A nanobody against a bacterial CDP-alcohol phosphatidyltransferase family protein

A loop tryptophan is the landmark of this site on the target, a bacterial protein of the CDP-alcohol phosphatidyltransferase family. The surrounding loops and helices add leucines, aromatic rings and a few charges. Every structure and outcome here comes from computational prediction, and no binding has been measured.

Target sequence: MAELNTEEKLAHESAILKSDIKTWWVIGVLEKLEALFFRFRIQPDHVTWAATLLVIPCGYLLATGHFLAAGWLNIFIGSLDILDGKLARALNVDSKRGELLDAVLDRYQDFFILVGLLYFFQDHWIQWVIVITMGASGWISYIKAKAELVGANLKRVGMMQRPERFFTLSAGLMIDGIVELSLLPFESLAHWPNHIVLKTVLVFLAIMTNWTAFERFRHSLRQLS

Starting nanobody: EVQLVESGGGLVQPGGSLRLSCAASGGSFSINAYGWFRQAPGKEREFVAAIGVVYGRTAYADSVKGRFTISADNSKNTAYLQMNSLKPEDTAVYYCAKIFDREVDDWGQGTLVTVSS

Structure prediction before any mutation:
């Protein structure tokens, strides 16, 4: 009992750090938006479709290099995805139909966001990093779906779940946009923005997304042996 | 591939003004910045000015600050270099460039500017 209490305390402390940040965001921002949506009887499926449709202008902003605006819009889109799950529970309309809709539309959201970045970087080596990330993002979902069909359980398996990948990209976009808007004047071509922060985030995502796919695959094989 | 076409070069007297244009075609979404470079006879190509597409930030070589102004019209995919108070040392072939990641991806053909009496 004492050993379990110590381990639970350490896990609780880690969860509190994430829970406190998540709770602030949920209470201070999303709960107000949720209450507004509930007051107007806005359905979870409408929120899911709205988030997916907003990916189109977000992709356009990314393709044209408006990374600060795209980063903010991407955070809003991700918040709507969190919100549609909360609304479904609040309205008691959780369903397998809604689960399928969310999963499919999430794939479209992930894809079109990265296509916008791919277009912006089309003449640069980072384009291949983006392509690798697109592939791995699909493999993460495929491995889970296929493994569960054959009897494996992949609940919470993998370091970089979709929310972590989504908001990491958003942070990279916003920091890159802020650097480009630097208050210091650019005095020469050598000081021109080179998007190093965003490139670093994209390489990190490629590595971690592929690692997460590998973790899911390896974990599935161990469960089935 | 982006194609860049310069225009507006010519002969002008010292102290005069000239406006160069650079029209881009074939890939406007991929252009991060326009640049102007120049190459005098017997010298290496040097940076003159650059302008970013998204926020309009500009950079100028020290030798042209206060005399040259770079601008862009993104609806026409065109960049401009207004050259005022021209000096004989400004005589060069002026090249438009597509700049990405602090490097030039594509060059124009060049337009000759001659400043002499």
């Amino acid at each position: 009992m004492a050993e379990l209490n110590t381990e639970e305390k350490l896990a609780h402390e880690s969860a509190i750090l994430k829970s406190d940040i998540k709770t602030w965001w949920v209470i201070g921002v999303l709960e107000k938006l949720e209450a507004l949506f509930f007051r107007f009887r806005i359905q979870p499926d409408h929120v899911t479709w709205a988030a997916t449709l907003l990916v189109i202008p977000c992709g356009y902003l990314l393709a044209t290099g408006h990374f600060l605006a795209a980063g903010w819009l991407n955070i809003f889109i991700g918040s709507l995805d969190i919100l549609d799950g909360k609304l479904a529970r609040a309205l008691n309309v959780d369903s397998k139909r809604g689960e399928l809709l969310d999963a499919v539309l999430d794939r479209y959201q992930d894809f079109f966001i990265l296509v916008g970045l791919l277009y912006f970087f089309q003449d640069h080596w980072i384009q291949w990093v983006i392509v690798i990330t697109m592939g791995a993002s699909g493999w993460i979902s495929y491995i889970k779906a296929k493994a569960e069909l054959v009897g494996a359980n992949l609940k919470r398996v993998g370091m970089m779940q979709r929310p972590e990948r989504f908001f990491t990209l958003s942070a990279g976009l916003m920091i890159d946009g802020i650097v480009e808007l630097s208050l210091l004047p650019f005095e020469s071509l050598a000081h021109w923005p080179n998007h190093i922060v965003l490139k670093t985030v994209l390489v990190f995502l490629a590595i971690m997304t592929n690692w997460t796919a590998f973790e899911r695959f390896r974990h599935s094989l161990r469960q089935l042996s | 591939e982006v194609q860049l076409v310069e225009s507006g070069g010519g002969l002008v007297q010292p102290g005069g003004s000239l406006r160069l244009s650079c029209a881009a075609s074939g890939g406007s979404f991929s252009i991060n910045a326009y640049g102007w470079f120049r190459q005098a006879p017997g010298k290496e190509r040097e940076f003159v000015a650059a302008i970013g597409v998204v926020y309009g930030r500009t950079a100028y070589a020290d030798s042209v600050k206060g005399r040259f102004t770079i601008s862009a019209d993104n609806s026409k995919n065109t960049a401009y270099l207004q050259m005022n108070s021209l000096k004989p040392e400004d005589t060069a072939v002026y090249y438009c460039a597509k700049i990405f990641d602090r490097e030039v991806d594509d060059w124009g053909q060049g337009t000759l500017v001659t400043v002499s009496s």

Numbering runs sequentially along each chain and follows no antibody scheme. At the start, binder A33, A50, A59 and R102 gather around that tryptophan, target W192. Each variant is made from the reference, the best design so far, and compared with it.

Variant 1. The swap is R to L at position 57, in CDR2, where the arginine rests against target F186. Predicted classification: affinity-enhancing. The leucine settles among target L183, L184, W192 and P193, and this nonpolar patch probably suits a compact hydrocarbon better than a long, charged side chain. Some CDR3 contacts are lost, including binder I99 with target L189. L57 is carried forward.

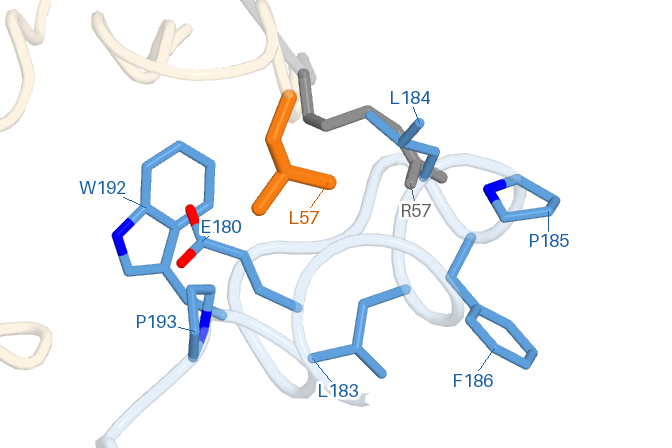
R to L at position 57, with the old side chain gray, the new one orange, and target residues including L183, L184, F186, W192 and P193 blue. The close-ups each come from a single predicted structure, whose polar contacts are dashed; a bond that most other predictions lack is treated as absent in the text.

Variant 2. CDR1 takes S to T at position 28 and N to P at position 32. The serine has no consistent partner, and the asparagine lies against target F120. As for this pair, the prediction is tighter binding. T28 meets target Y119 and forms a backbone hydrogen bond to it, P32 keeps the F120 contact, and binder I99 reaches target W192. The more constrained residues may steady the loop, though their shares cannot be separated here. Both join the reference.

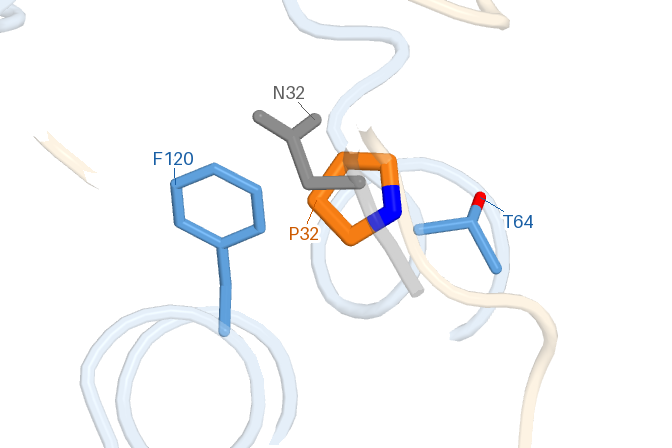
N to P at position 32, with target T64 and F120.

Variant 3. L to N at position 57 replaces the leucine lying among target L183, L184, W192 and P193. Compared with the reference, this is predicted to reduce affinity. Asparagine only grazes target E180, L184, W192 and P193. It is close to leucine in size, so the likely problem is a polar amide facing a greasy surface. L57 stays.

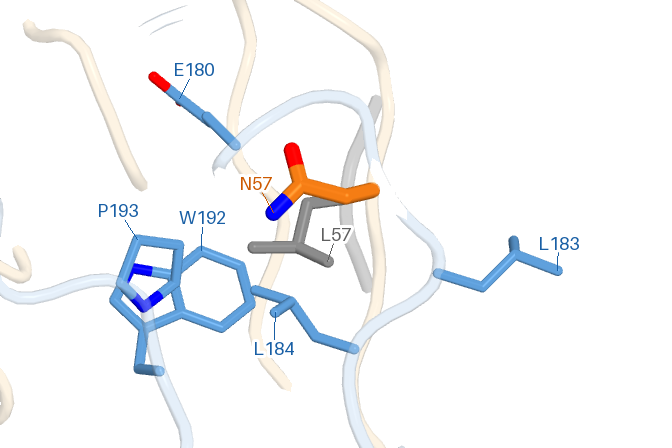
L to N at position 57, with target E180, L183, L184, W192 and P193.

Variant 4. L to R at position 57 comes with F to Y at position 100, in CDR3. The leucine occupies the patch beside target W192, and the phenylalanine contacts target F120, F121 and H124. With these swaps, the binder is expected to bind much less tightly. Y100 keeps the same partners, while R57 gives up the patch for target F186. Losing the leucine plausibly contributes, as variant 1 suggests, but a cost from the added hydroxyl cannot be excluded. Neither swap is kept.

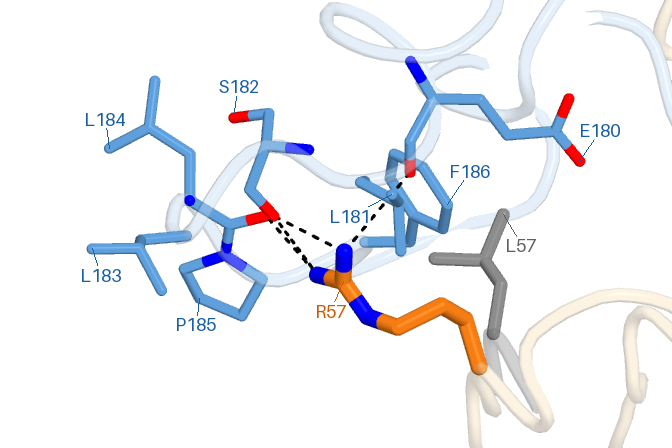
L to R at position 57, with the target stretch from E180 to F186.

Variant 5. V to P at position 54 is paired with L to R at position 57. In CDR2, the valine touches target G65 and H66, and the leucine fills the nonpolar patch. Predicted classification: strongly affinity-reducing. P54 makes only glancing contact, and binder T28 loses target Y119. R57 hydrogen-bonds to the backbone of target L181 and L184, which apparently does not make up for the lost packing. Either swap could be responsible, and both are dropped.

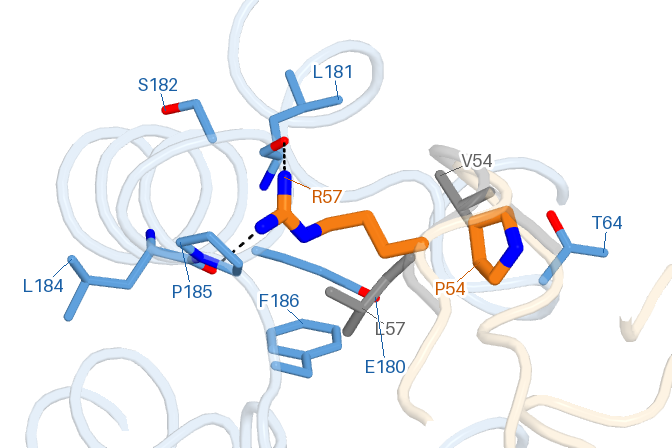
L to R at position 57 and V to P at position 54, with target residues including T64, L181, L184 and F186.

Variant 6. The swap is G to R at position 56, where the CDR2 glycine just brushes target L184. For this change, the modelled binding is far looser. Arginine also only brushes L184, while binder T28 and I99 lose their packing against target Y119 and W192, respectively. The local contacts do not explain so large a loss; perhaps the loop needs glycine's backbone freedom. G56 stays.

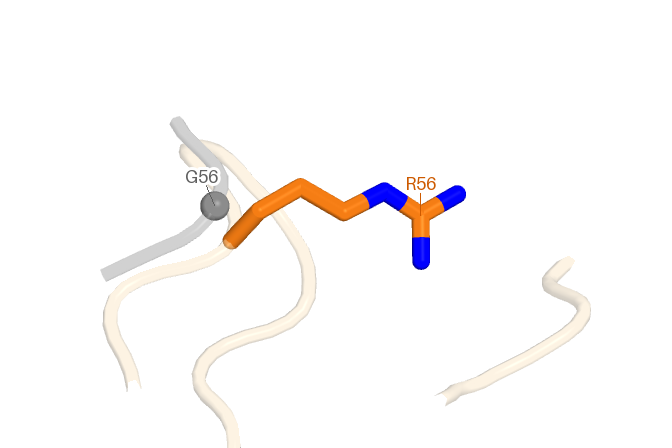
G to R at position 56, with no target residue near enough to be drawn.

Variant 7. V to P at position 54 is now made alone, replacing the valine against target G65 and H66. Relative to the reference, it is predicted to reduce affinity sharply. Proline keeps both partners, and binder K65 gains a salt bridge to target E187. However, the binder loses the T28 hydrogen bond to target Y119, the P32 contact with target F120 and the L57 contact with target L183. Proline's restricted backbone may distort CDR2 and unsettle its neighbours. V54 stays.

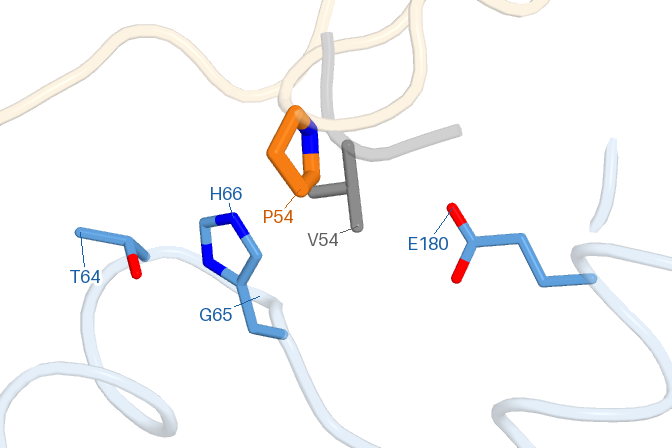
V to P at position 54, with target T64, G65, H66 and E180.

Variant 8. CDR2 takes G to V at position 52 and L to R at position 57. The glycine skims target W192, and the leucine sits in the adjoining patch. With both swaps, binding is expected to be much weaker. V52 contacts target F186, W192 and P193, and R57 hydrogen-bonds to the backbone of target E180 and L183. Binder A59, meanwhile, trades target S188 and L189 for F186. Crowding by valine, the return of the charge, or both may outweigh the new contacts. The reference is unchanged.

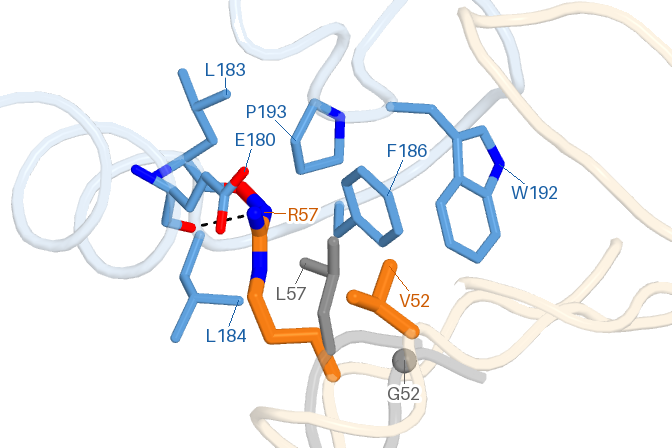
L to R at position 57 and G to V at position 52, with target E180, L183, L184, F186, W192 and P193.

Variant 9. L to I at position 57 accompanies I to S at position 99, in CDR3. Both old residues touch target W192, and the leucine also meets target L183, L184 and P193. Predicted classification: strongly affinity-reducing. The binder cannot be placed reliably, so there are no new contacts to interpret. Different branching at 57 and a small polar residue at 99 might each weaken packing around the tryptophan. Neither is kept.

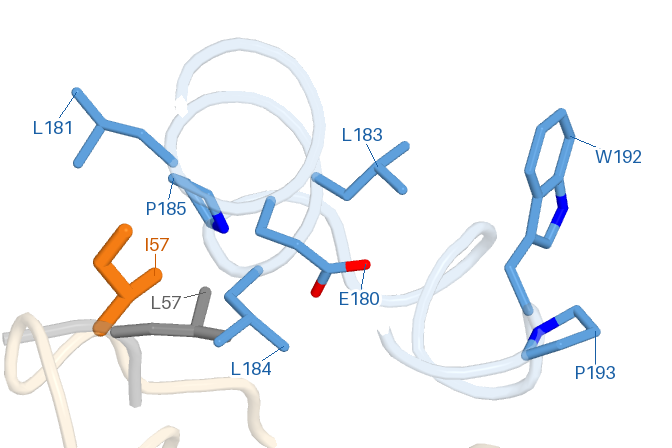
L to I at position 57, with target residues including L183, L184, W192 and P193.

Variant 10. The swaps are I to W at position 51 and L to V at position 57, both in CDR2. The isoleucine hardly reaches target W192, whereas the leucine lies against it. As for this combination, the prediction is far looser binding. W51 gets no better purchase on W192. V57 touches target L184, F186 and W192 but misses L183 and P193, and CDR1 loses a hydrogen bond to target Y119 and its contact with target F120. Valine may be too short, or the bulky tryptophan may disturb the loop. Both are dropped.

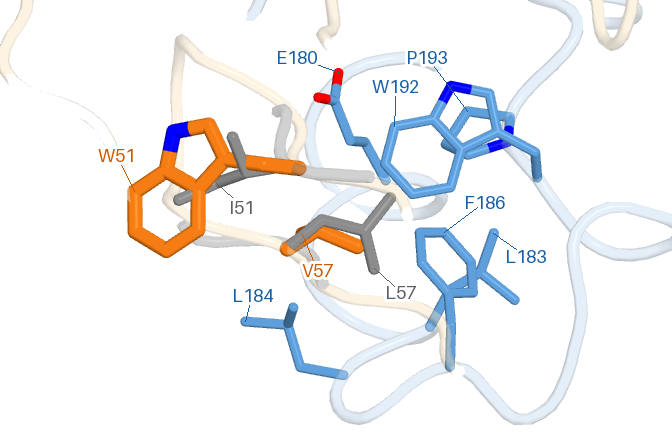
L to V at position 57 and I to W at position 51, with target E180, L183, L184, F186, W192 and P193.

Variant 11. Y to A at position 55 replaces the CDR2 ring lying against target E180 and L181. Compared with the reference, it is predicted to reduce affinity greatly. Alanine finds no lasting partner, the binder shifts on the target, and binder F29 loses its backbone hydrogen bond to target Y119. The tyrosine probably acts as a brace that a methyl group is too small to replace. Y55 stays.

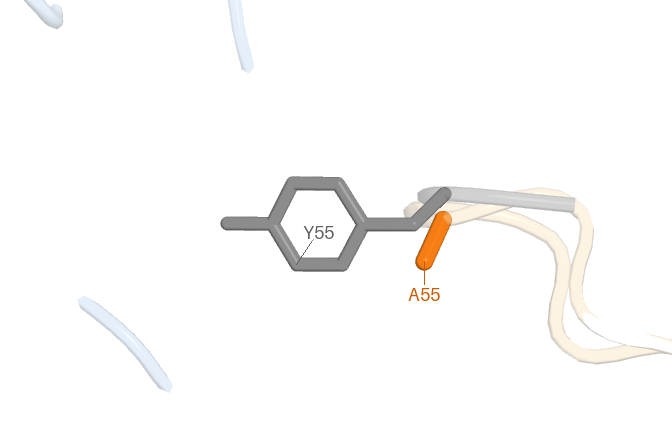
Y to A at position 55, with the old binder laid onto the new pose and no target residue near enough to be drawn.

Variant 12. F to S at position 29 is combined with F to A at position 100. In CDR1, F29 contacts target Y60, A63, T64 and Y119, while in CDR3, F100 meets target F120, F121 and H124. With these swaps, the binder is expected to bind far less tightly. No dependable arrangement of the complex emerges. Removing both rings probably costs too much nonpolar contact, though neither swap is isolated. Both phenylalanines stay.

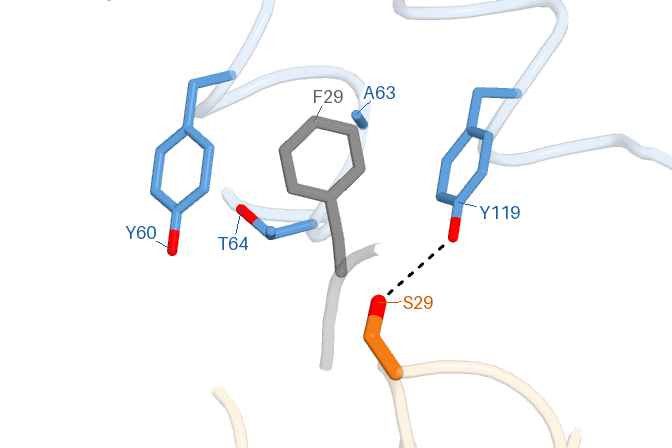
F to S at position 29, with target Y60, A63, T64 and Y119.

Variant 13. F to L at position 100 changes only the residue facing target F120, F121 and H124. Predicted classification: roughly affinity-neutral. Leucine keeps the same partners, and binder Y55 adds a contact with target L184. Hydrophobic bulk seems to be enough here, even without an aromatic ring. With no clear gain, the reference keeps F100.

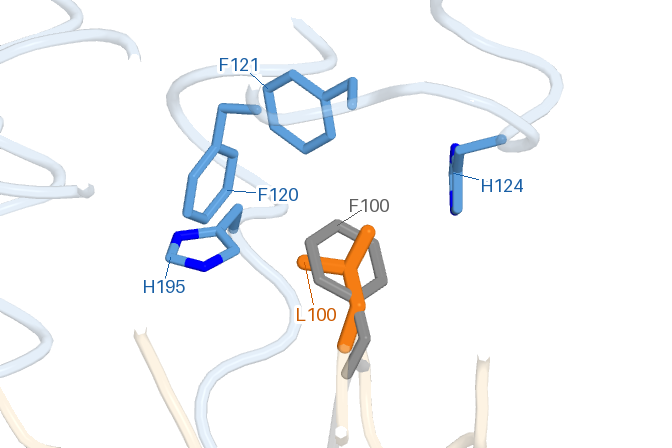
F to L at position 100, with target F120, F121, H124 and H195.

Variant 14. The swap is A to V at position 33, where the CDR1 alanine now only lightly touches target W192. For this change, the computed binding is looser. Valine makes fuller contact with W192, but binder I99 loses its own. The larger side chain may simply displace its neighbour from the tryptophan. A33 stays.

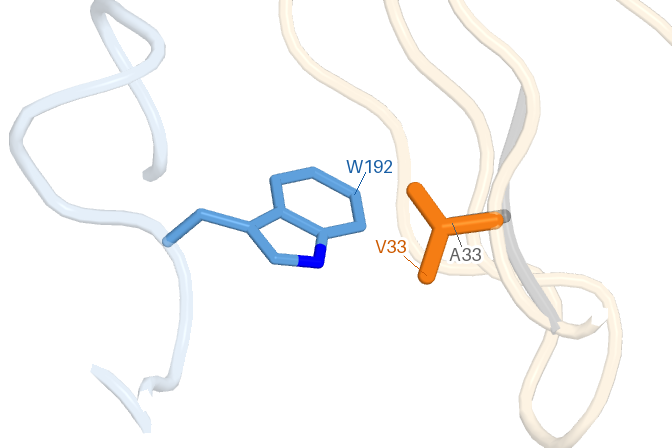
A to V at position 33, with target W192.

Variant 15. P to T at position 32 replaces the CDR1 proline resting against target F120. Against the reference, it is predicted to reduce affinity. Threonine still touches F120, but binder T28 and F29 both lose their backbone hydrogen bonds to target Y119. This suggests that proline contributes in its own right, probably by holding CDR1 in shape. P32 stays.

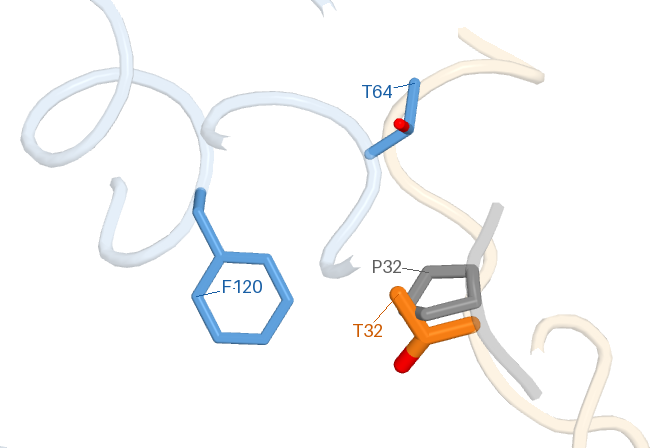
P to T at position 32, with target T64 and F120.

The best design overall is variant 2, carrying S to T at position 28, N to P at position 32 and R to L at position 57. It is predicted to bind far more tightly than the starting nanobody, and its interface is modelled with confidence.

Final nanobody: EVQLVESGGGLVQPGGSLRLSCAASGGTFSIPAYGWFRQAPGKEREFVAAIGVVYGLTAYADSVKGRFTISADNSKNTAYLQMNSLKPEDTAVYYCAKIFDREVDDWGQGTLVTVSS

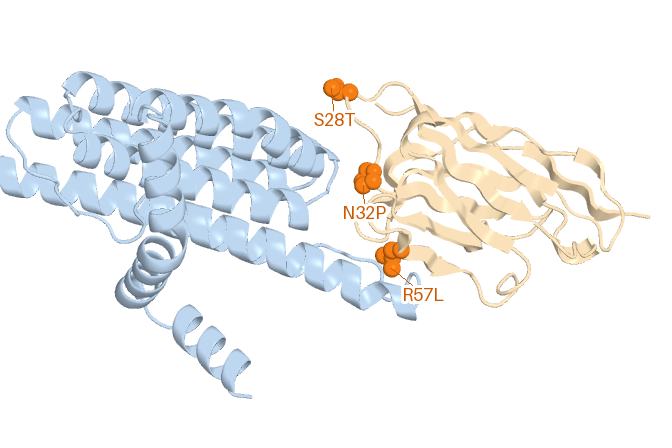
The whole final complex, with the target pale blue, the binder pale orange and the side chains that differ from the start as orange spheres.

Against this target, the predictions favor nonpolar side chains that fit closely, on loops that keep their shape. In CDR2, they favor leucine at 57 for the patch of target L183, L184, W192 and P193, and a large side chain like tyrosine at 55 against target E180 and L181. In CDR1, they favor proline at 32, with T28 and F29 hydrogen-bonding to target Y119, although those last two are never varied alone. In CDR3, position 100 accepts phenylalanine or leucine, while I99 and R102 contact target W192 and D101 forms a salt bridge with target K199.

The predictions disfavor arginine or asparagine at 57, alanine at 55, proline at 54, arginine at 56, threonine at 32 and the extra bulk of valine at 33. They also go against removing the rings at 29 and 100 together. A new hydrogen bond or salt bridge appears to be a poor trade when it comes at the expense of packing around target W192 or the CDR1 contacts with target Y119.